The target is an ECs1072 family phage-associated protein from Enterobacterales: MCLRIKSVGFTVILPLVPNLPPVYPDGSYTCGPRRFDMSVLQSLFESHARNVAKVNKWYSKGDALPTLKAWIRAEQLVRLDVLLMKHRKEYATDWEPLLGANAVTHLMFLRTGWTPELISHLSFDDILLVLQQDLAGVKIPEGEIQVPQYVAAELQQLKLLPYQIEWPPHSKGEWDPSLCETALGLRRPA

The starting design is an 88-residue minibinder: MSKVVAGLNSEEKKSYLNAQLAFLVGVNEDATLEEMRESIKNLAKAYDADVIRNGIEVLKEAYKQSSGKEAETIKKMINILEETLAEM

Modelled complex:
């Protein structure tokens, strides 16, 4: 039986003029780094959206729904990264920096009392289910992450709630923890 | 053509296409040529030739500032858009 993961974060309140992955015509990308002036969290959000789309082959094929799904899932993954950043800040030590799977495993251990061995056998979907209230409680300041303007327009036109969308299980590699860790300087870029 | 795109003026259409192409550069780095053709040709159906020409110009500028896998992807996407434009 498929377990459905719902993400409702940003779909209800969309910015009037969203500025998402650098668009070349506004000039914000013309000098130096391609994402000049973007927040670290926005850049991370965009990286997750591209990776989710790439892994699932969710790109536009004449309709917007595959792309919308990638952005909605990316928002949930950003919430997970924020949750794990808080966790590392509180619990990481010089002996164990809580990178990648270790951050999730340790948080799950503290949350459940389950052994790391048991946790290591859980699917990512089960992990998200256990953490769903923690994820819902993550607060991302309004406007800190924004979807592309074309995505925002399609979401308004479609008027679907996330729970009305058919979600497959998370694919292997869909959550790439190195995206956040590299952005924070905790890991060298690959 | 998408209903959202059909209601846009020329400047808005260019902005939308450019954002979609920027997203696809990253997504298409591991795509086969056939997958890339499918995504680009389906995307282009929503836009007229002038908007597509603008998208090509933007990608050519991005190509100058790119390297490695990203540059190869952009080059392939430009070629596919040029094929699409020729078929219009």
């Amino acid at each position: 039986m498929c377990l459905r993961i719902k993400s409702v974060g940003f779909t209800v309140i969309l910015p009037l003029v969203p500025n998402l992955p650098p668009v070349y015509p506004d000039g914000s990308y013309t000098c130096g780094p391609r994402r000049f002036d973007m927040s670290v969290l926005q850049s991370l959000f965009e990286s997750h959206a591209r990776n989710v789309a790439k892994v699932n082959k969710w790109y536009s094929k004449g309709d917007a729904l595959p792309t919308l799904k990638a952005w909605i899932r990316a928002e949930q993954l950003v919430r997970l990264d924020v949750l794990l950043m808080k966790h590392r800040k509180e619990y990481a030590t010089d002996w164990e920096p809580l990178l990648g799977a270790n951050a999730v495993t340790h948080l799950m251990f503290l949350r459940t009392g389950w052994t790391p061995e048991l946790i290591s056998h859980l699917s990512f979907d089960d992990i998200l289910l256990v953490l769903q209230q923690d994820l819902a409680g993550v607060k991302i300041p309004e406007g800190e992450i924004q979807v592309p303007q074309y995505v925002a327009a399609e979401l308004q036109q479609l008027k679907l709630l996330p729970y009305q969308i058919e979600w497959p299980p998370h694919s292997k590699g869909e959550w790439d923890p190195s995206l956040c860790e590299t952005a924070l300087g905790l890991r060298r870029p690959a | 053509m998408s209903k959202v795109v059909a209601g846009l003026n020329s400047e808005e259409k260019k902005s939308y296409l450019n954002a979609q192409l920027a997203f696809l550069v990253g997504v298409n780095e591991d795509a086969t040529l056939e997958e890339m053709r499918e995504s680009i040709k389906n995307l282009a159906k929503a836009y007229d030739a002038d908007v597509i020409r603008n998208g090509i110009e933007v990608l050519k500028e991005a190509y100058k500032q790119s390297s490695g896998k990203e540059a190869e992807t952009i080059k392939k996407m430009i070629n596919i858009l040029e094929e699409t434009l020729a078929e219009m």

The site includes a helical patch formed by target Ala49, Arg50, Ala53 and Trp71. Target Tyr150 and Glu154 lie on another helical stretch, while a loop presents Tyr59 between Lys57 and Lys61. All structures and outcomes here are computed, so experiments might show something different.

The first variant changes binder Phe23 to Val, Gly26 to Asp and Ser66 to Glu. In helix 2, Phe23 rests against the helical patch and Gly26 grazes target Arg50 and Lys54. Ser66 has no steady contact. How is the thermodynamic favourability of binding affected?

Prediction: It falls sharply, and no reliable bound arrangement emerges. Valine may be too small to replace the ring, though the other mutations could contribute.

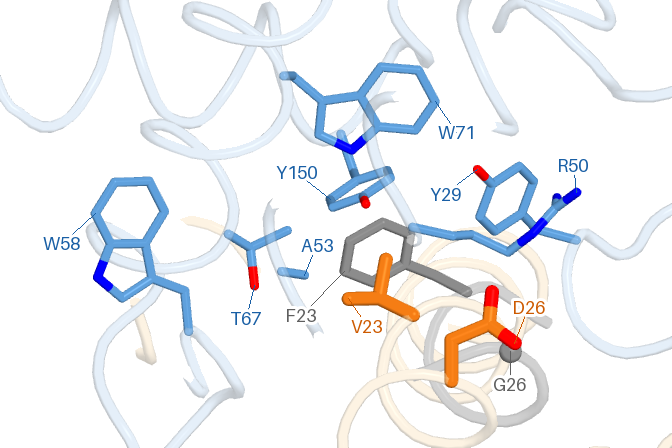
Phe23 to Val and Gly26 to Asp, with old side chains gray, new ones orange, and target residues including Arg50 and Trp71 blue. Only one of the repeated predictions is pictured each time, with dashes for its possible hydrogen bonds; only those that persist from model to model count as bonds in the text.

Next, binder Ala19 goes to Ser, Gln20 to Glu and Ser39 to Thr. The first two touch target Tyr150, while Ser39, in helix 3, touches Tyr59. Is binding enhanced?

Prediction: No, diminished. The binder shifts, keeping those contacts, while Ser19 reaches target Tyr29 and Thr39 hydrogen-bonds to the Ser60 backbone. The contacts do not explain the loss, though added polarity beside Tyr150 may be costly.

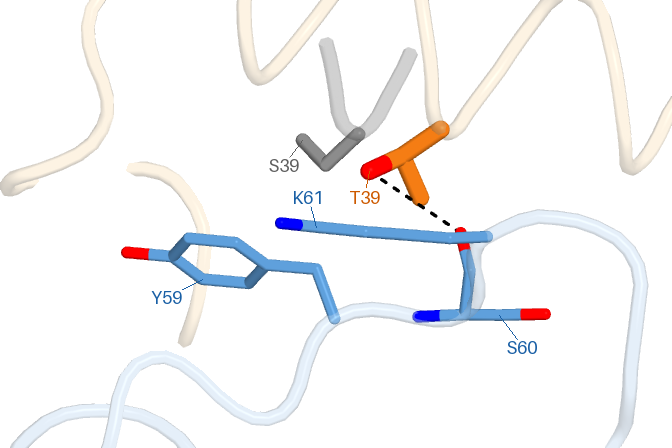
Ser39 to Thr, with target Tyr59, Ser60 and Lys61.

Now take binder Gln20 to Ile, Phe23 to Trp and Val27 to Gln. Gln20 meets target Tyr150, Phe23 the helical patch, and Val27 target Ala53 and Tyr59. Good idea or bad idea for binding?

Prediction: Bad idea; binding drops steeply. The binder cannot be placed with confidence. Tryptophan may crowd the patch, and glutamine may suit the surface at target Ala53 less well than nonpolar valine.

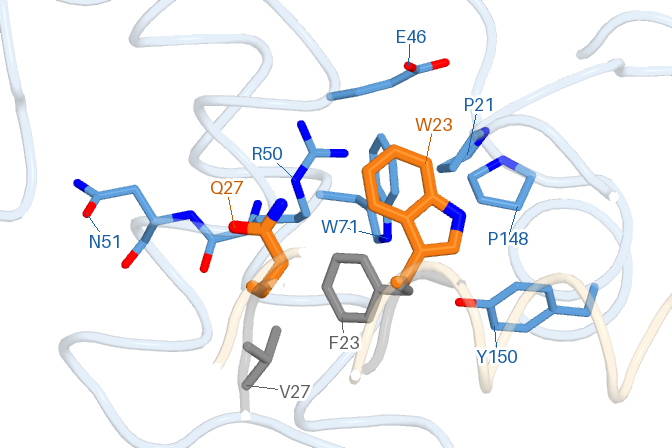
Phe23 to Trp and Val27 to Gln, overlaid on the earlier pose, with target Arg50, Trp71 and Tyr150.

Another variant changes binder Met1 to Ser, Glu29 to Gln and Asn42 to Gly. The first two are loop residues without steady contacts, and Asn42, in helix 3, lies against target Lys61. Might it bind more poorly?

Prediction: No; it should bind better, and it becomes the best design so far, with all three mutations carried forward. Ser1 hydrogen-bonds to target Glu154, Gly42 only brushes Lys61 and Gly62, and binder Glu38 gains a salt bridge to Lys61 as the pose shifts. The new polar contacts may help, but no mutation can be credited alone.

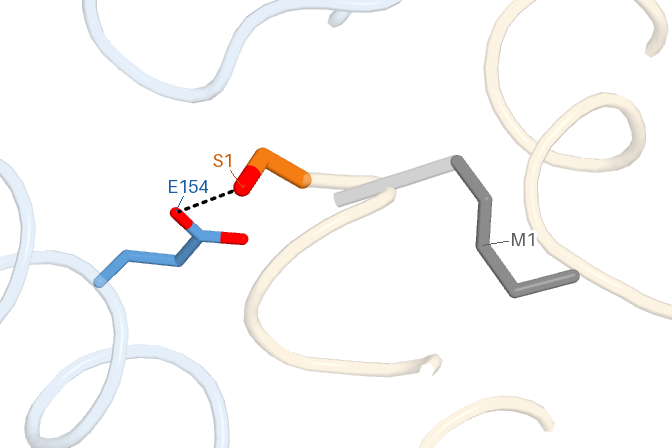
Met1 to Ser beside target Glu154, with the old binder overlaid on the new pose.

Consider binder Tyr16 to Phe, Asn18 to Arg and Phe23 to Ile, all in helix 2. Tyr16 touches target Gln149, Tyr150 and Ala153, Asn18 has no steady partner, and Phe23 covers the helical patch. Is this an improvement over the best design so far?

Prediction: No, it is a large step backward, with no dependable pose. Branched isoleucine plausibly fails to reproduce the broad, flat contact of Phe23.

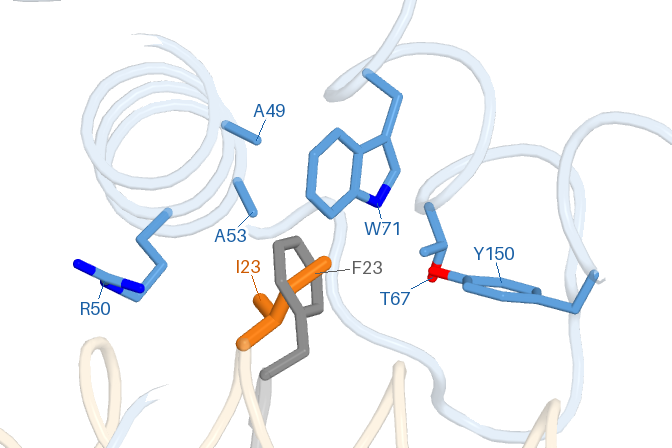
Phe23 to Ile, with target Ala49, Arg50, Ala53 and Trp71.

Binder Ser1 to Met and Gly42 to Asn now restore two starting residues, alongside Tyr16 to Trp. Ser1 bonds to target Glu154, Gly42 skims Lys61 and Gly62, and Tyr16 lies against the Tyr150 helix. Which word fits the binding: stronger or weaker?

Prediction: Neither; about equal, and the variant is not kept. Trp16 retains the packing and adds a hydrogen bond to target Gln149. Met1 touches target Tyr150 and Glu154, but the Ser1 bonds, the Glu38 salt bridge and some binder Val4 contacts disappear. Gains and losses may cancel.

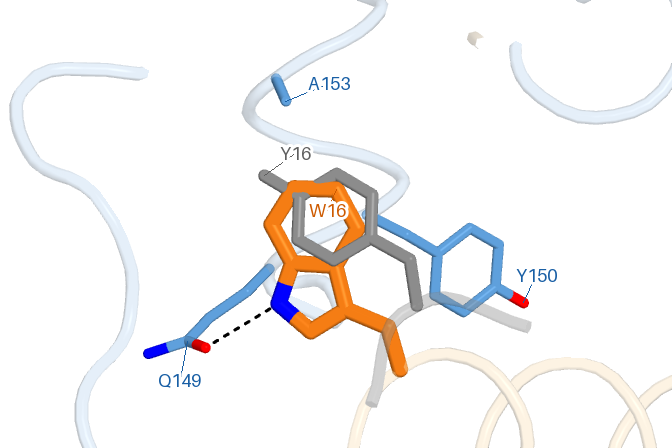
Tyr16 to Trp, with target Gln149, Tyr150 and Ala153.

Next come binder Gly26 to Asp, Glu35 to Tyr and Gln65 to Ile. Gly26 grazes target Arg50 and Lys54, while Glu35, in helix 3, forms a salt bridge with Lys57 and touches Tyr59. Gln65 has no steady contact. What happens to the favourability of binding?

Prediction: It goes down a long way. Asp26 gains a salt bridge to target Arg50, but Tyr35 keeps only the Tyr59 contact, and binder Ser1 loses a bond to Glu154. The new charge pair apparently cannot make up for the losses.

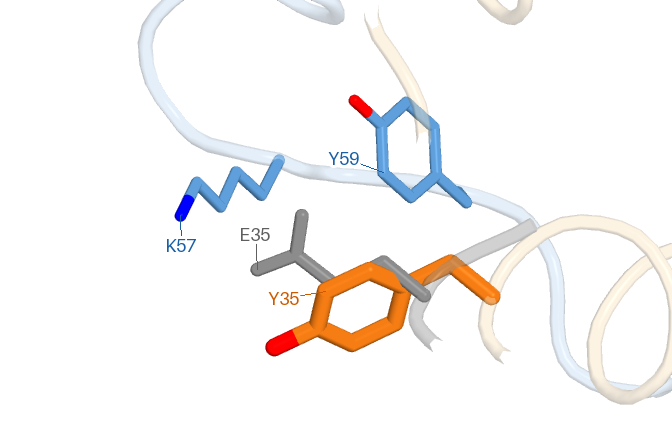
Glu35 to Tyr, with target Lys57 and Tyr59.

Suppose binder Gly42 goes to Asp, Glu72 to Asp and Glu83 to Lys. Gly42 lightly touches target Lys61 and Gly62; the other two, in helix 5, make no steady contact. Does this enhance binding?

Prediction: No, it diminishes it. Asp42 lies against target Lys61 and hydrogen-bonds to the Gly62 backbone, but binder Val27 loses target Ala53 and binder Glu35 loses Tyr59. A local gain may be pulling the binder out of a better fit.

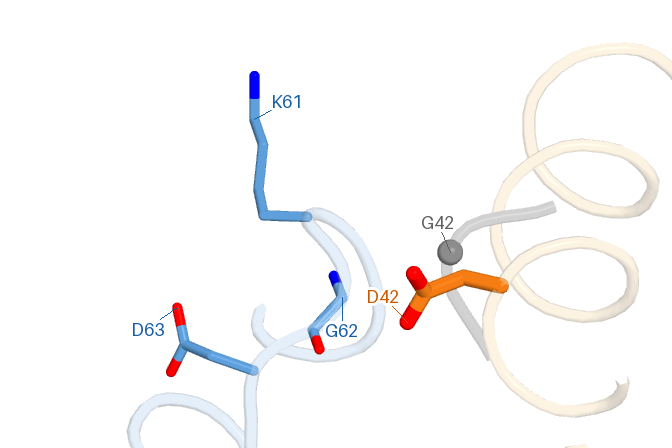
Gly42 to Asp, with target Lys61, Gly62 and Asp63.

Try binder Tyr16 to Phe, Leu21 to Arg and Asp30 to Ile. Tyr16 sits against the target's Tyr150 helix, Leu21 has no steady partner, and the loop residue Asp30 forms a salt bridge with target Lys54. Good or bad idea?

Prediction: Bad idea; binding falls greatly, and the binder's placement becomes uncertain. Isoleucine cannot pair with a lysine's charge, which is one possible cause. Losing the Tyr16 hydroxyl or disturbing the fold with Arg21 could also matter.

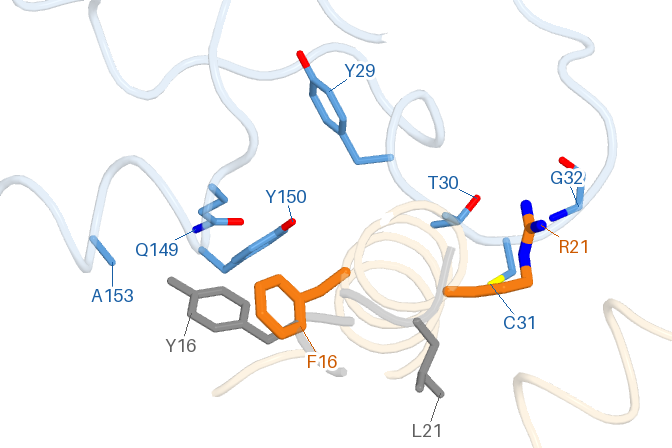
Tyr16 to Phe and Leu21 to Arg, overlaid on the earlier pose, with target Tyr29, Gln149 and Tyr150.

The next variant changes binder Ser1 to Arg, Ala19 to Tyr and Phe23 to Leu. These contact target Glu154, Tyr150 and the helical patch, respectively. Might it be expected to bind more poorly?

Prediction: Yes, far poorer binding is expected, and no trustworthy pose is found. Variants carrying Val, Trp, Ile or Leu at position 23 all fare this way. That suggests the patch favors phenylalanine's particular shape, although each comes with other mutations.

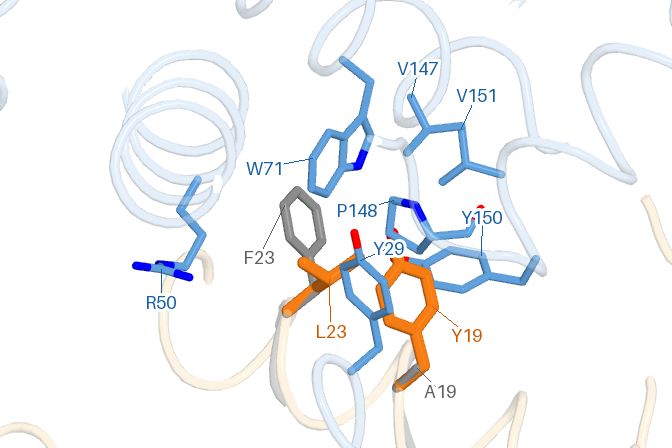
Phe23 to Leu and Ala19 to Tyr, overlaid on the earlier pose, with target Arg50, Trp71 and Tyr150.

Now binder Ser1 goes to Gln, Ala19 to Thr and Ser39 to Thr. Their present target partners are Glu154, Tyr150 and Tyr59, in that order. Does this improve on the best design so far?

Prediction: No, it is a step backward. Thr19 adds target Pro148 and Thr39 keeps Tyr59, but Gln1 leaves Glu154 and merely grazes Gly62. The lost bonds may matter, as may threonine's modest tendency to form helices.

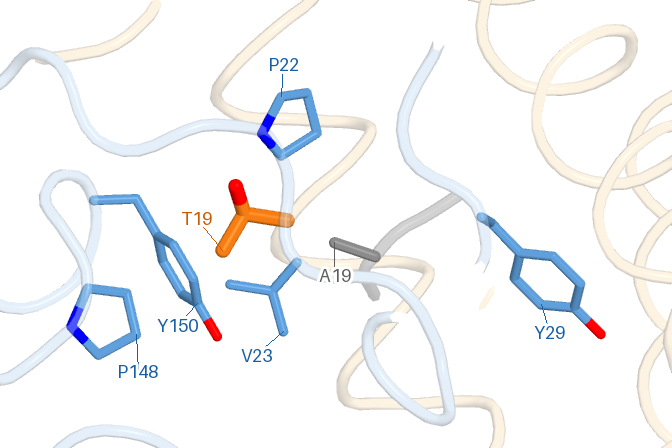
Ala19 to Thr, with target Tyr29, Pro148 and Tyr150.

Take binder Ser1 to Arg, Tyr16 to Ile and Gln65 to Asp. Ser1 bonds to target Glu154, Tyr16 spans Gln149, Tyr150 and Ala153, and Gln65, in helix 4, has no steady contact. Is the word for its binding stronger or weaker?

Prediction: Much weaker. Ile16 retains only target Tyr150, and Arg1 leaves Glu154, although binder Ser2 picks up a hydrogen bond there. Isoleucine probably covers too little of the surface that an aromatic ring spans.

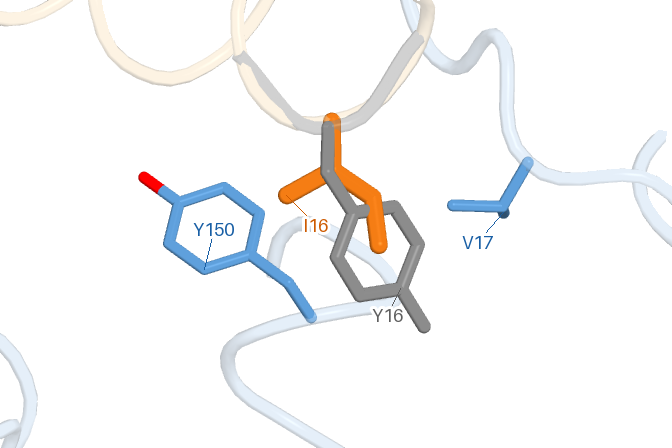
Tyr16 to Ile, with target Val17 and Tyr150 and the old binder overlaid on the new pose.

Another variant combines binder Lys3 to Gln, Gln20 to Met and Glu35 to Leu. Lys3, in helix 1, brushes target Gln157, Gln20 meets Tyr150, and Glu35 engages Lys57 and Tyr59. How does the favourability of binding respond?

Prediction: It drops sharply, leaving no reliable pose to inspect. Leucine, like tyrosine earlier, removes the negative charge facing target Lys57, which strengthens the inference that this salt bridge matters.

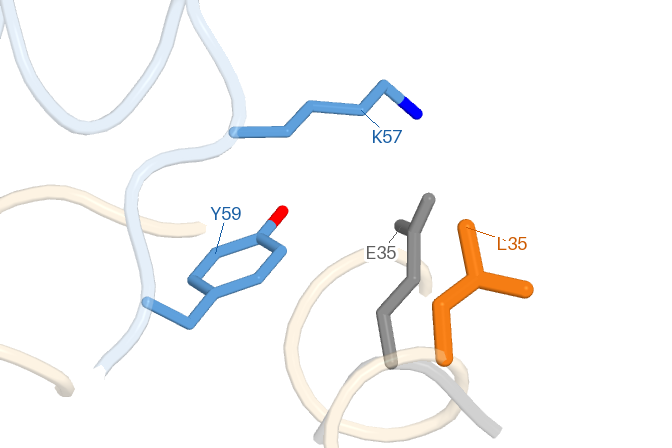
Glu35 to Leu, overlaid on the earlier pose, with target Lys57 and Tyr59.

Consider binder Ser1 to Asn, Asn18 to Ile and Ala19 to Asn. Ser1 bonds to target Glu154, Asn18 lacks a steady partner, and Ala19 rests on Tyr150. Is binding to the target enhanced?

Prediction: No, greatly diminished. Asn19 still touches target Tyr150, binder Ser2 takes over from residue 1 at Glu154, and binder Glu35 loses Tyr59. These modest changes hardly explain so large a drop, though asparagine supports a helix less well than alanine.

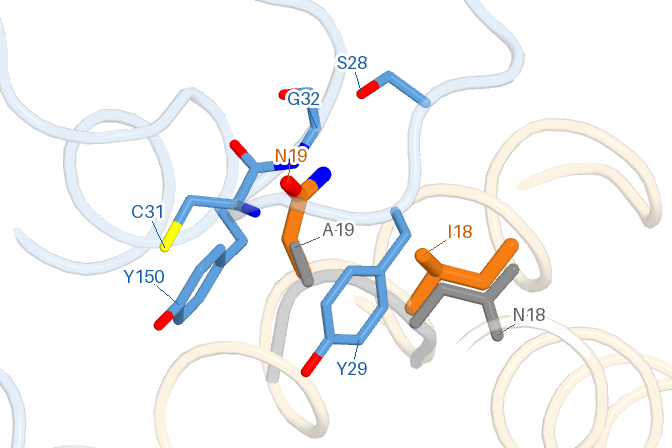
Ala19 to Asn and Asn18 to Ile, with target Ser28, Tyr29 and Tyr150.

Next, binder Asn28 goes to Leu in helix 2, Glu34 to Asp in helix 3 and Ser66 to Ala in a loop. None of the old residues touches the target steadily. Good idea or bad idea for binding?

Prediction: Good idea; affinity rises greatly, and all three mutations enter the best design so far. Leu28 and binder Ala31 now press against target Tyr59. In the shifted pose, binder Ser39 trades Tyr59 for a hydrogen bond to the Ser60 backbone, and binder Glu35 loses its packing against Lys57 but keeps the salt bridge. Nonpolar cover for the Tyr59 ring is the likeliest benefit, though Leu28 is not tested alone.

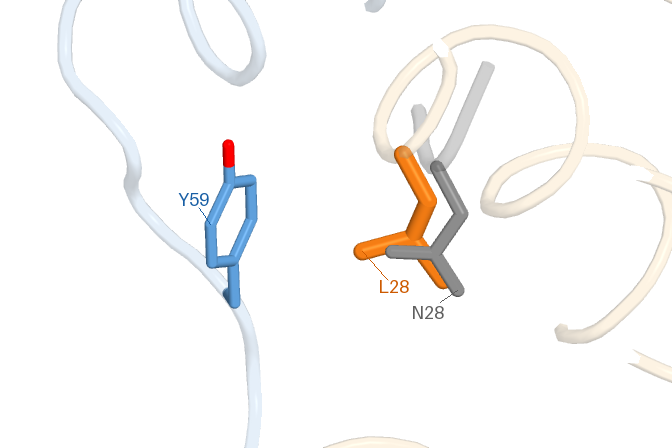
Asn28 to Leu, with target Tyr59.

Now change binder Ser15 to Val, Ala19 to Tyr and Glu38 to Trp. Ser15, in helix 2, grazes target Pro25, Ala19 touches Tyr150, and Glu38, in helix 3, forms a salt bridge with Lys61. Might binding be poorer?

Prediction: Yes, poorer binding is expected. Val15 brushes target Gln149, Tyr19 stays on Tyr150, and Trp38 lies against Tyr59 and Lys61. The extra bulk seems not to repay the lost salt bridge.

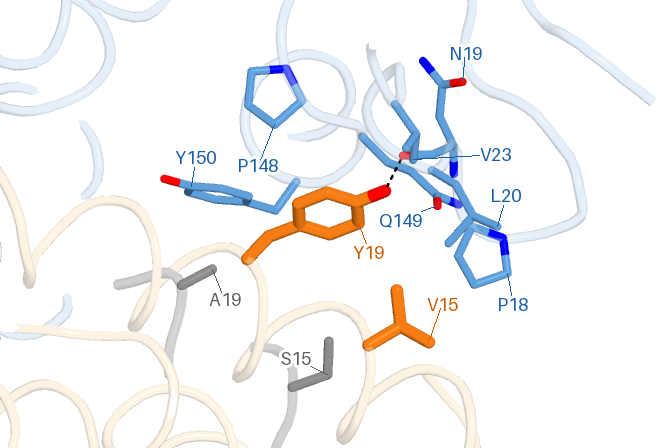
Ala19 to Tyr and Ser15 to Val, with target Pro148, Gln149 and Tyr150.

The best design overall carries Met1 to Ser, Asn28 to Leu, Glu29 to Gln, Glu34 to Asp, Asn42 to Gly and Ser66 to Ala. Its interface is confidently modelled, and it is predicted to bind far better than the start: SSKVVAGLNSEEKKSYLNAQLAFLVGVLQDATLDEMRESIKGLAKAYDADVIRNGIEVLKEAYKQASGKEAETIKKMINILEETLAEM

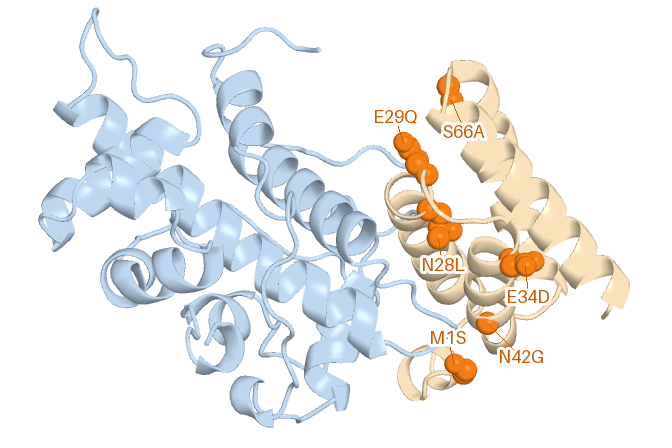
The final complex, with the target pale blue, the binder pale orange and side chains that differ from the start as orange spheres.

Against this target, the predictions favor a closely fitted binder helix 2: phenylalanine at 23 against target Ala49, Arg50, Ala53 and Trp71, and tyrosine or perhaps tryptophan at 16, with small Ala19 and neutral Gln20, against target Tyr150. Binder Val4 adds packing at target Ala153, Glu154 and Gln157. They also favor nonpolar Val27, Leu28 and Ala31 around target Tyr59, acidic Glu35 and Glu38 facing target Lys57 and Lys61, and Ser39 bonded to the target's Ser60 backbone. Binder Ser1 and Gly42 are less certain, since reverting both alongside Trp16 leaves predicted binding about level.

The predictions disfavor replacing Phe23, enlarging Ala19, or removing the acids that face the target's lysines, and they show that a new contact need not repay one lost elsewhere. Because every variant combines mutations, each of these preferences remains an inference.